# Fitting an antibody Fv to a bacterial endonuclease

The site on this endonuclease mixes greasy side chains with acidic and basic ones, spread over helix, strand and a loop at the end of the chain. A binder has to cover the nonpolar patches without leaving nearby charges and backbone groups stranded.

Target sequence: MWFCYIVKCSDSSYYVGITKDLESRVSEHNAGYGSAYTAARRPVRLLWYEEHETRSSATKREGQIKRWRRAQKETLIAERSHSPV

Starting Fv: VH: QVKLQQSGAEFVKAGASVKLSCKTSGYSSKLAITHWVKQSPGQGLEWIGEIFPFLGVINYNQKFKGKATLTVDKSSSTAYMHLNSLTSEDSAVYYCTSSRRGQSSWGQGTTVTVSS VL: DIELTQSPLSLPVSLGDQASISCTSSQSLLTSNGKDGLHWYLQKPGQSPKLLIYTEKNNFSGVPDRFSGSGSGTDFTLKISRVEAADLGIYFCSQSLKLPYTFGGGTKLEIK

In silico complex, binder last:
């Protein structure tokens, strides 16, 4: 199981990534081991994620979201995952 | 397979409060979201709210804000819904659910009967 | 809130008939991914609701192919190609696009 995710950084910027373990990855970001971008902008907070069966699928989604303008990312965060009740 | 066991029927007077429980057994992802749903014979199904402990998120249907309070005890894998200031309009079957992508499980329901 | 309207409210059938249930949304349920945030549940007598179809057209695990979902945007249909006794009960559509999540009023599938 892979995840595509969005965190909000301390400067209110968004960071998009993929991982197999959301909790561990957010902890890595906040410990300064996640990326240079997020290390300089700690703390980060998880805002959104989406499950993917393959790394390839998660990577394609990550690339798509990274190209979006801020307003489009905010729309996605607000739309919720489409899991049934 | 996740199983949800809900607490037993409640027979209470108007003005009282109740706390309903929903215990998860079997495989349960910490990424699962717990929902609560009200079923009234004349009103069908109403979403009360959700609690997502992984993100620390609780969302309520505005209709139930102030009426319902959702909590989770992670150590016992039990979700709770507290209903306050009960009226006859709160008489219903209340379900908990556990959901994530590709998975959905509903508890058996708890009947709450409020008398005047 | 997104309102879901189901039709008919009651659908009497004979076993073996085809059944068709409509759900109409007050707002489009189409997402940026081209997926619709619409789901179908069946509540059999004396039981809790159970997921039947998710994301408009995907049969949940163990749901036979005689159940099919179709539609897009605001108008959705659930079809049952050959009704069996086990299919009797109340069908609900639901949306998970926007908070608060909402359900249709239900369609009771019953024997003539």

All structures are computed, and every verdict on binding comes from a prediction about the interface rather than a measurement. Numbering runs sequentially along each chain, not by an antibody scheme. Each step is compared with the parent sequence, the best design up to that point.

## Step 1: heavy-chain F54V and S99N, light-chain T31L

Here is the call for F54V, S99N and T31L: predicted binding is sharply up. In CDR-H2, heavy-chain Phe54 lay against target Leu22, Glu23 and Leu46; the smaller valine meets Leu22 and Tyr49. Heavy-chain Asn99 keeps serine's hydrogen bond to the target's Pro84 backbone, and light-chain Leu31 offers target His82 more nonpolar surface than threonine did. Credit cannot be divided, and all three swaps enter the parent sequence.

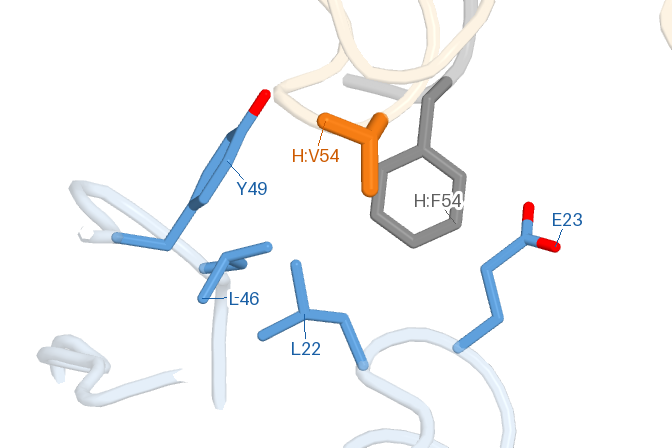
Heavy-chain F54V, old side chain gray and new orange, with target Leu22, Glu23, Leu46 and Tyr49 in blue. The close-ups each come from a single predicted structure, whose polar contacts are dashed; the text counts only contacts that most of the models share.

## Step 2: light-chain Y54Q and Y101F

Once Y54Q and Y101F are made, the binder is predicted to grip about as tightly as the parent sequence. Light-chain position 54 only grazes target Pro84 either way. Light-chain Phe101 still covers target Val85 but loses the hydroxyl that bonded to the Ser81 backbone, so that bond looks dispensable. Neither swap is kept.

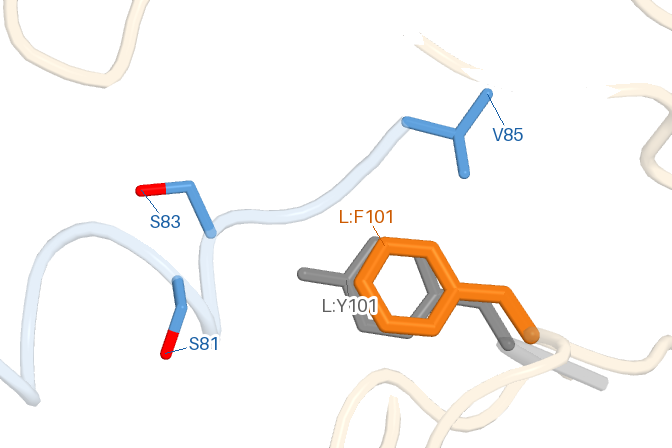
Light-chain Y101F with target Ser81, Ser83 and Val85.

## Step 3: heavy-chain L31F and L55Y, light-chain S96Q

Entry for L31F, L55Y and S96Q: a large predicted regression. Heavy-chain Leu31 had nestled against target Phe3 and Tyr49, heavy-chain Leu55 against Leu46, Leu47 and Arg80, and light-chain Ser96 had hydrogen-bonded to His82. Every replacement is bulkier, so crowding is plausible, but the variant yields no reliable bound structure to inspect.

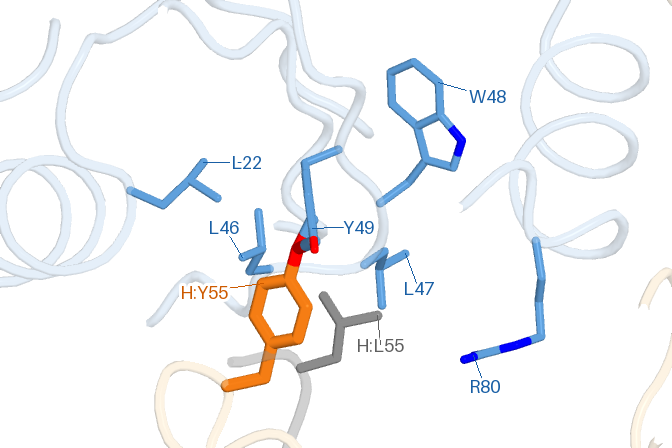
Heavy-chain L55Y with target Leu46, Leu47, Tyr49 and Arg80.

## Step 4: heavy-chain I33E and R101Q

The call for I33E and R101Q: predicted binding is up. Heavy-chain Ile33 had no lasting contact, whereas glutamate hydrogen-bonds to target Tyr49. In CDR-H3, heavy-chain Arg101 merely leaned on target Glu51; glutamine lies along Glu50 and Glu51 and bonds to the Glu51 backbone. These polar matches may outweigh the lost salt bridge from heavy-chain Lys30 to target Glu23. Both swaps carry forward.

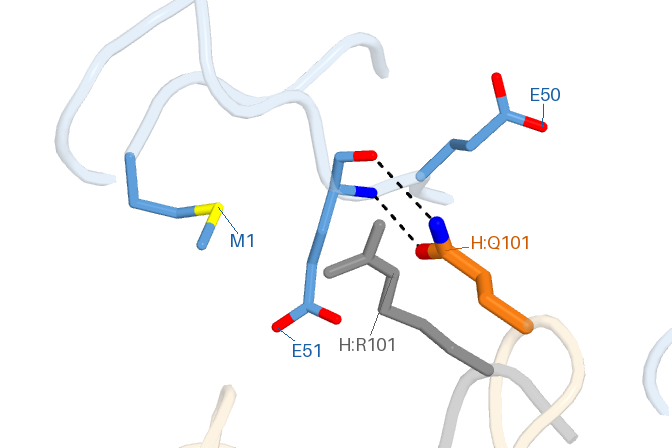
Heavy-chain R101Q with target Met1, Glu50 and Glu51.

## Step 5: heavy-chain F52D, G56N and Q103N

With F52D, G56N and Q103N made, the binder is expected to grip more loosely than the parent sequence. None of the original residues held the target steadily, and of the new ones only heavy-chain Asp52 brushes target Tyr49. Heavy-chain Leu31 and Arg100 slip off that tyrosine, suggesting an indirect cost.

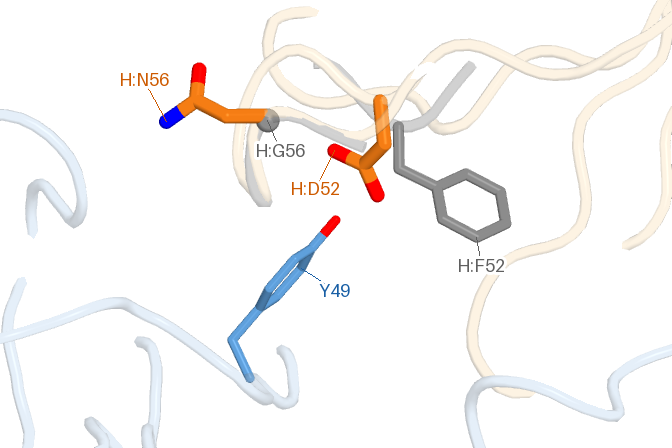
Heavy-chain F52D and G56N with target Tyr49.

## Step 6: heavy-chain Y27H and T97L, light-chain Y101R

Entry for Y27H, T97L and Y101R: a steep predicted regression. Heavy-chain His27 gives up tyrosine's packing against target Met1 and Glu51, while heavy-chain Leu97 reaches Val85 better than threonine did. Light-chain Arg101 shifts its backbone partner from target Ser81 to Ser83 and puts a charge beside nonpolar Val85, which may be costly to bury.

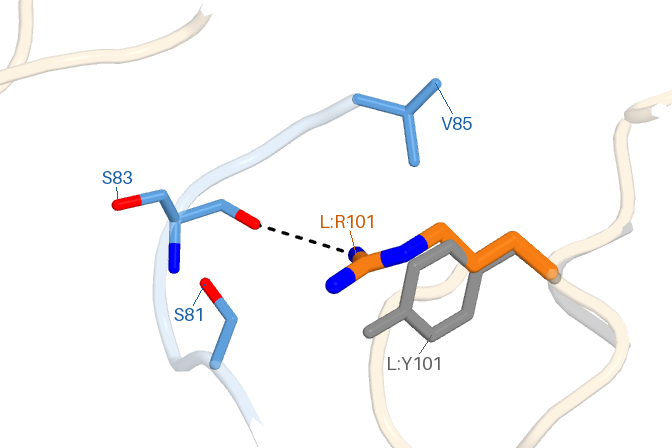
Light-chain Y101R, with the old binder overlaid on the new pose, near target Ser81, Ser83 and Val85.

## Step 7: heavy-chain L31I and E33S, light-chain L97I

For L31I, E33S and L97I, the call is that predicted binding is far down. Heavy-chain Leu31 sat against target Phe3, Tyr49 and Glu51; isoleucine, branching nearer the backbone, only skims Tyr49. Heavy-chain Ser33 appears too short to replace glutamate's bond to that tyrosine. Light-chain position 97 also loses its backbone bond to target His82.

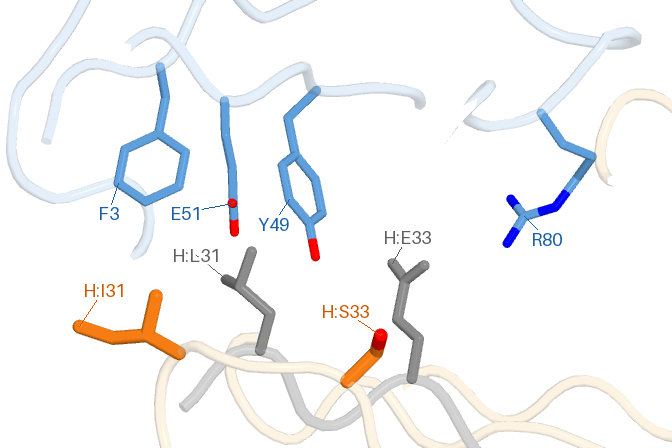
Heavy-chain L31I and E33S with target Phe3, Tyr49, Glu51 and Arg80.

## Step 8: heavy-chain V54I and Q103R, light-chain L31H

Once V54I, Q103R and L31H are in, the modelled grip is much looser than the parent sequence's. Heavy-chain Ile54 adds target Glu23 and Leu46 to valine's contacts, and heavy-chain position 103 stays unengaged. Light-chain His31 leaves target His82 for Glu79 and the Arg80 backbone. The binder shifts and heavy-chain Leu31 and Arg100 lose target Tyr49, so the new contacts may reflect displacement more than fit.

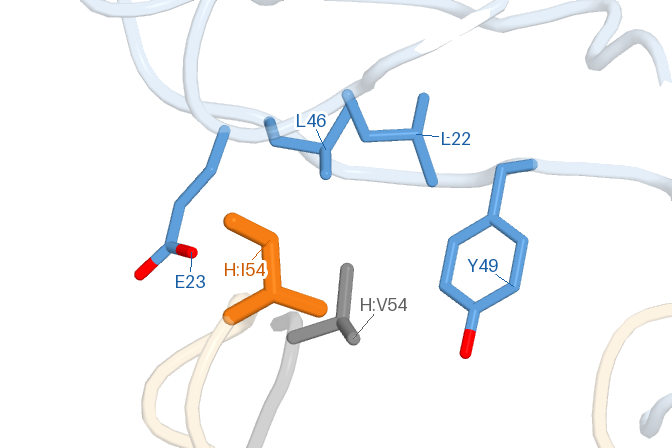
Heavy-chain V54I with target Leu22, Glu23, Leu46 and Tyr49.

## Step 9: heavy-chain Y27F and L31F, light-chain H39S

Entry for Y27F, L31F and H39S: a large regression in predicted binding. Heavy-chain Phe27 loses target Met1 and Glu51, and heavy-chain Phe31 makes only glancing contact with Phe3 and Tyr49, where leucine packed. Light-chain Ser39 scarcely reaches target Pro84, which histidine covered. Packing thins at all three positions, leaving no single culprit.

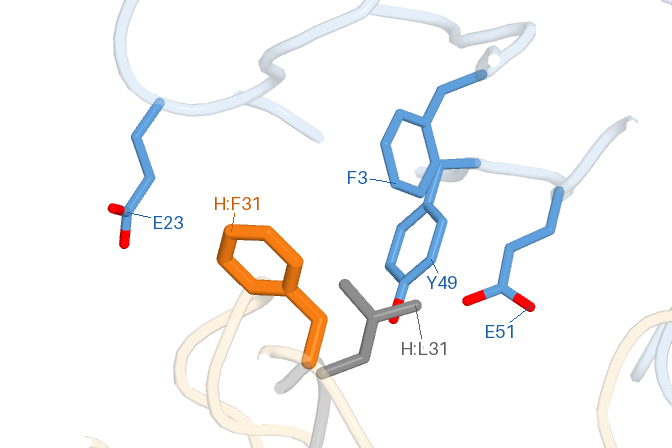
Heavy-chain L31F with target Phe3, Glu23, Tyr49 and Glu51.

## Step 10: heavy-chain V57E and R100Y

Here is the call for V57E and R100Y: computed binding is sharply down. Heavy-chain position 57, previously out of contact, gains a salt bridge to target Arg80. Heavy-chain Tyr100, however, abandons arginine's packing on target Tyr49 and hardly meets Glu51. The pose moves, and the new ion pair evidently does not compensate.

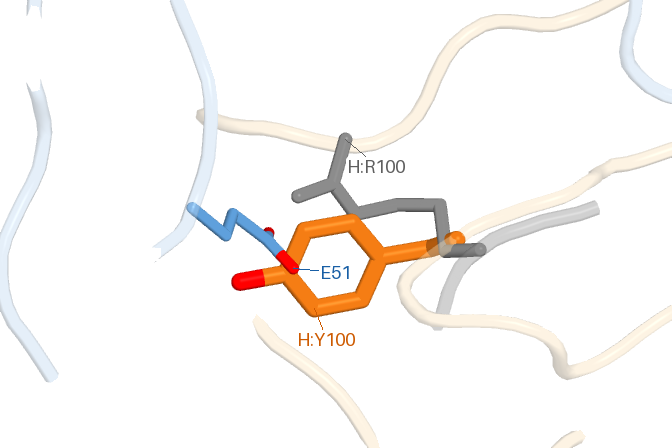
Heavy-chain R100Y, with the old binder overlaid on the new pose, near target Glu51.

## Step 11: heavy-chain F52E, light-chain G37I and Y101V

After F52E, G37I and Y101V, the binder is predicted to grip more tightly than the parent sequence. Heavy-chain Glu52 hydrogen-bonds to target Tyr49, which phenylalanine did not engage and the shorter aspartate of step 5 only brushed. Light-chain Ile37 supplies packing against target His82 that glycine could not. Light-chain Val101 keeps target Val85 covered without the Ser81 bond. Although heavy-chain Leu31 loses its packing on target Phe3 and Tyr49, the trio joins the parent sequence.

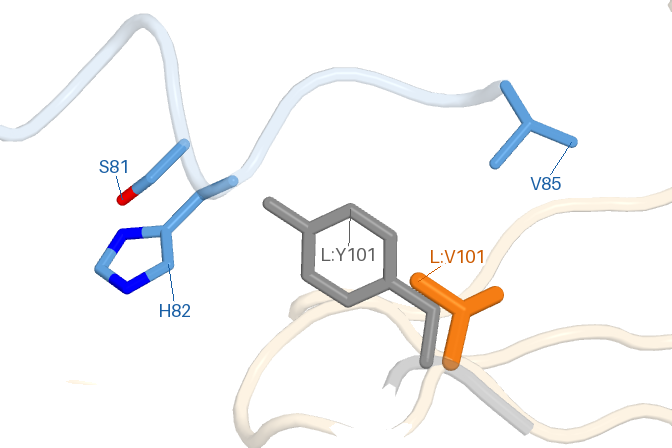
Light-chain Y101V with target Ser81, His82 and Val85.

## Step 12: heavy-chain V57E and R100Y, light-chain Y54D

Entry for V57E, R100Y and Y54D: a major predicted regression. Heavy-chain Arg100 forms a salt bridge with target Glu51 in this parent sequence, and tyrosine substitutes a hydrogen bond. Heavy-chain Glu57 finds no steady partner. Light-chain Tyr54 now rests on target Pro84, and aspartate largely forfeits that ring-to-ring packing.

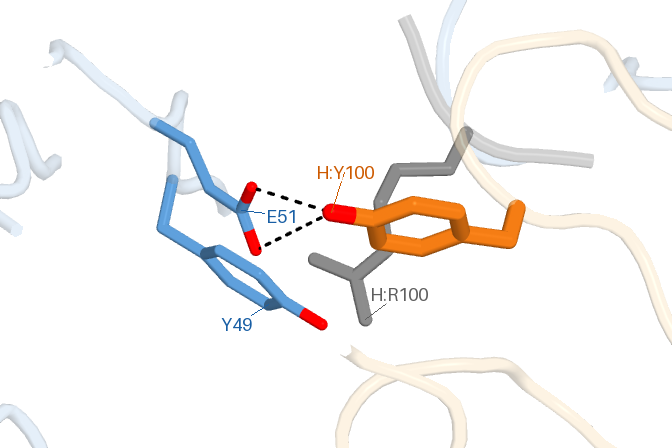
Heavy-chain R100Y with target Tyr49 and Glu51.

## Step 13: heavy-chain V57I and R100Q, light-chain L97T

The call for V57I, R100Q and L97T: predicted binding is flat. Heavy-chain Gln100 trades the salt bridge for a hydrogen bond to target Glu51, while heavy-chain Ile57 packs against Arg80, which valine only grazed. Light-chain position 97 remains marginal at target His82. Either the charge is dispensable or the added packing offsets its loss. The parent sequence stands.

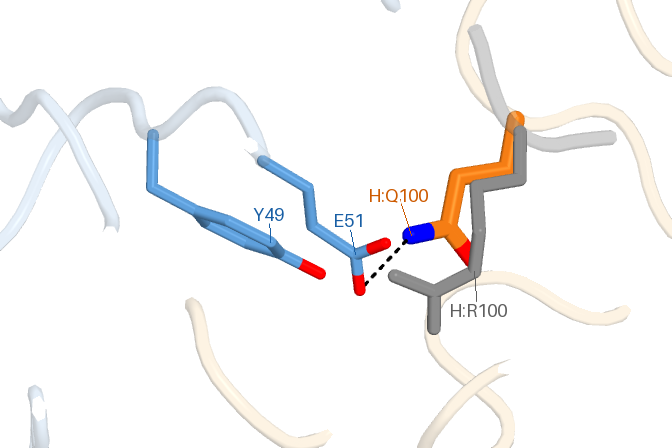
Heavy-chain R100Q with target Tyr49 and Glu51.

## Step 14: heavy-chain S28V, N99P and Q101L

With S28V, N99P and Q101L in place, the expected grip is looser than the parent sequence's. Each swap removes a hydrogen-bonding side chain. Heavy-chain Val28 and Leu101 lose their hold on target Glu51, and heavy-chain Pro99 loses the bond to the Pro84 backbone. Heavy-chain Arg100 lets go of Glu51 too. Nonpolar groups seem poorly suited to these partners.

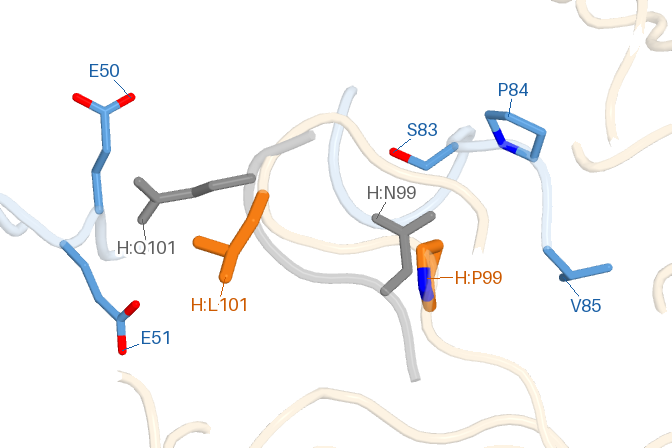
Heavy-chain N99P and Q101L with target Glu50, Glu51, Ser83, Pro84 and Val85.

## Step 15: heavy-chain V57E and R100Y

Entry for V57E and R100Y on the current parent sequence: a predicted regression. Heavy-chain Glu57 pairs with target Arg80, while heavy-chain Tyr100 replaces the Glu51 salt bridge with a hydrogen bond. Glutamine did likewise in step 13 without a net loss, so lost charge may not be the whole explanation. The drop is milder than in step 12, which implicates light-chain Y54D, the only difference between them.

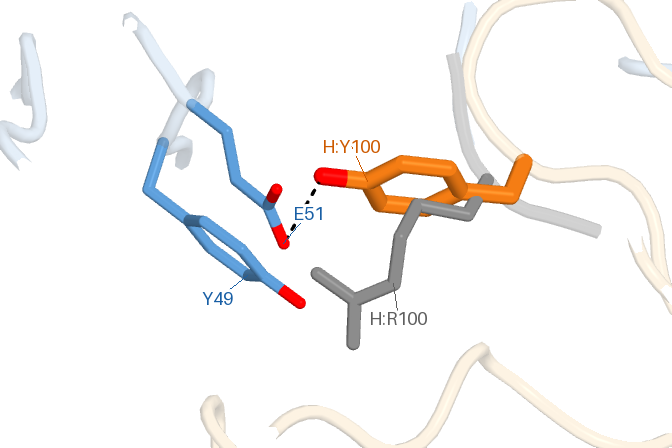
Heavy-chain R100Y with target Tyr49 and Glu51.

## Step 16: heavy-chain S28T, E33D and L55V

Here is the call for S28T, E33D and L55V: predicted binding is far down. Heavy-chain Thr28 loses serine's bond to target Glu51. Heavy-chain Glu33 forms a salt bridge with target Arg80 in the parent sequence, and aspartate apparently falls short. Heavy-chain Val55 keeps target Leu46, Leu47 and Tyr49 but also loses Arg80. Conservative swaps can still change reach.

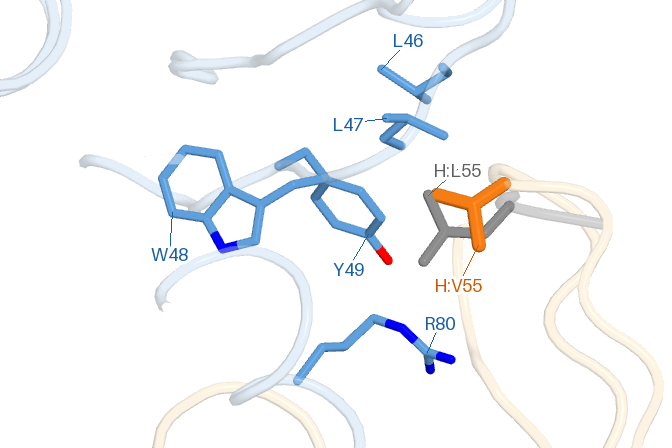
Heavy-chain L55V with target Leu46, Leu47, Tyr49 and Arg80.

## The resulting design

The best design comes from step 11 and carries the swaps of steps 1, 4 and 11. Its predicted binding is far better than the starting Fv's, with moderate confidence in the modelled interface.

Final Fv: VH: QVKLQQSGAEFVKAGASVKLSCKTSGYSSKLAETHWVKQSPGQGLEWIGEIEPVLGVINYNQKFKGKATLTVDKSSSTAYMHLNSLTSEDSAVYYCTSNRQGQSSWGQGTTVTVSS VL: DIELTQSPLSLPVSLGDQASISCTSSQSLLLSNGKDILHWYLQKPGQSPKLLIYTEKNNFSGVPDRFSGSGSGTDFTLKISRVEAADLGIYFCSQSLKLPVTFGGGTKLEIK

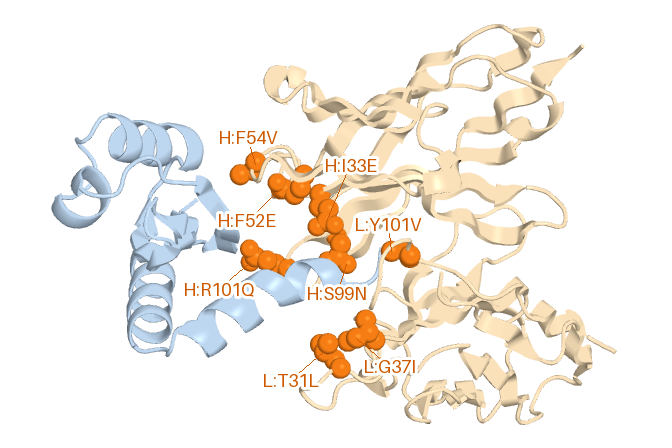
The final complex, target pale blue and binder pale orange, with side chains that differ from the start as orange spheres.

## What this target wants

Because swaps came in groups, these preferences are inferences. Along the target's strand, the predictions favor heavy-chain glutamates at 33 and 52, long enough to reach target Arg80 and Tyr49. They favor aliphatic packing from heavy-chain Val54 on target Tyr49 and from heavy-chain Leu55 across Leu46, Leu47, Tyr49 and Arg80. Target Glu51 suits polar partners: heavy-chain Ser28, Gln101 and Arg100, with glutamine a possible alternative at 100.

At the target's tail, the predictions favor nonpolar cover with backbone hydrogen bonds. Light-chain Leu31 and Ile37 cover target His82, light-chain His39 and Tyr54 cover Pro84, and an uncharged light-chain residue at 101 meets Val85. Light-chain Ser96 and heavy-chain Asn99 bond to the target's backbone.

The predictions argue against shortening heavy-chain Glu33, stripping polar groups from around target Glu51, placing aspartate at light-chain 54, or combining heavy-chain V57E with R100Y. Every variant replacing heavy-chain Tyr27 or Leu31 also fared far worse, though always alongside other swaps.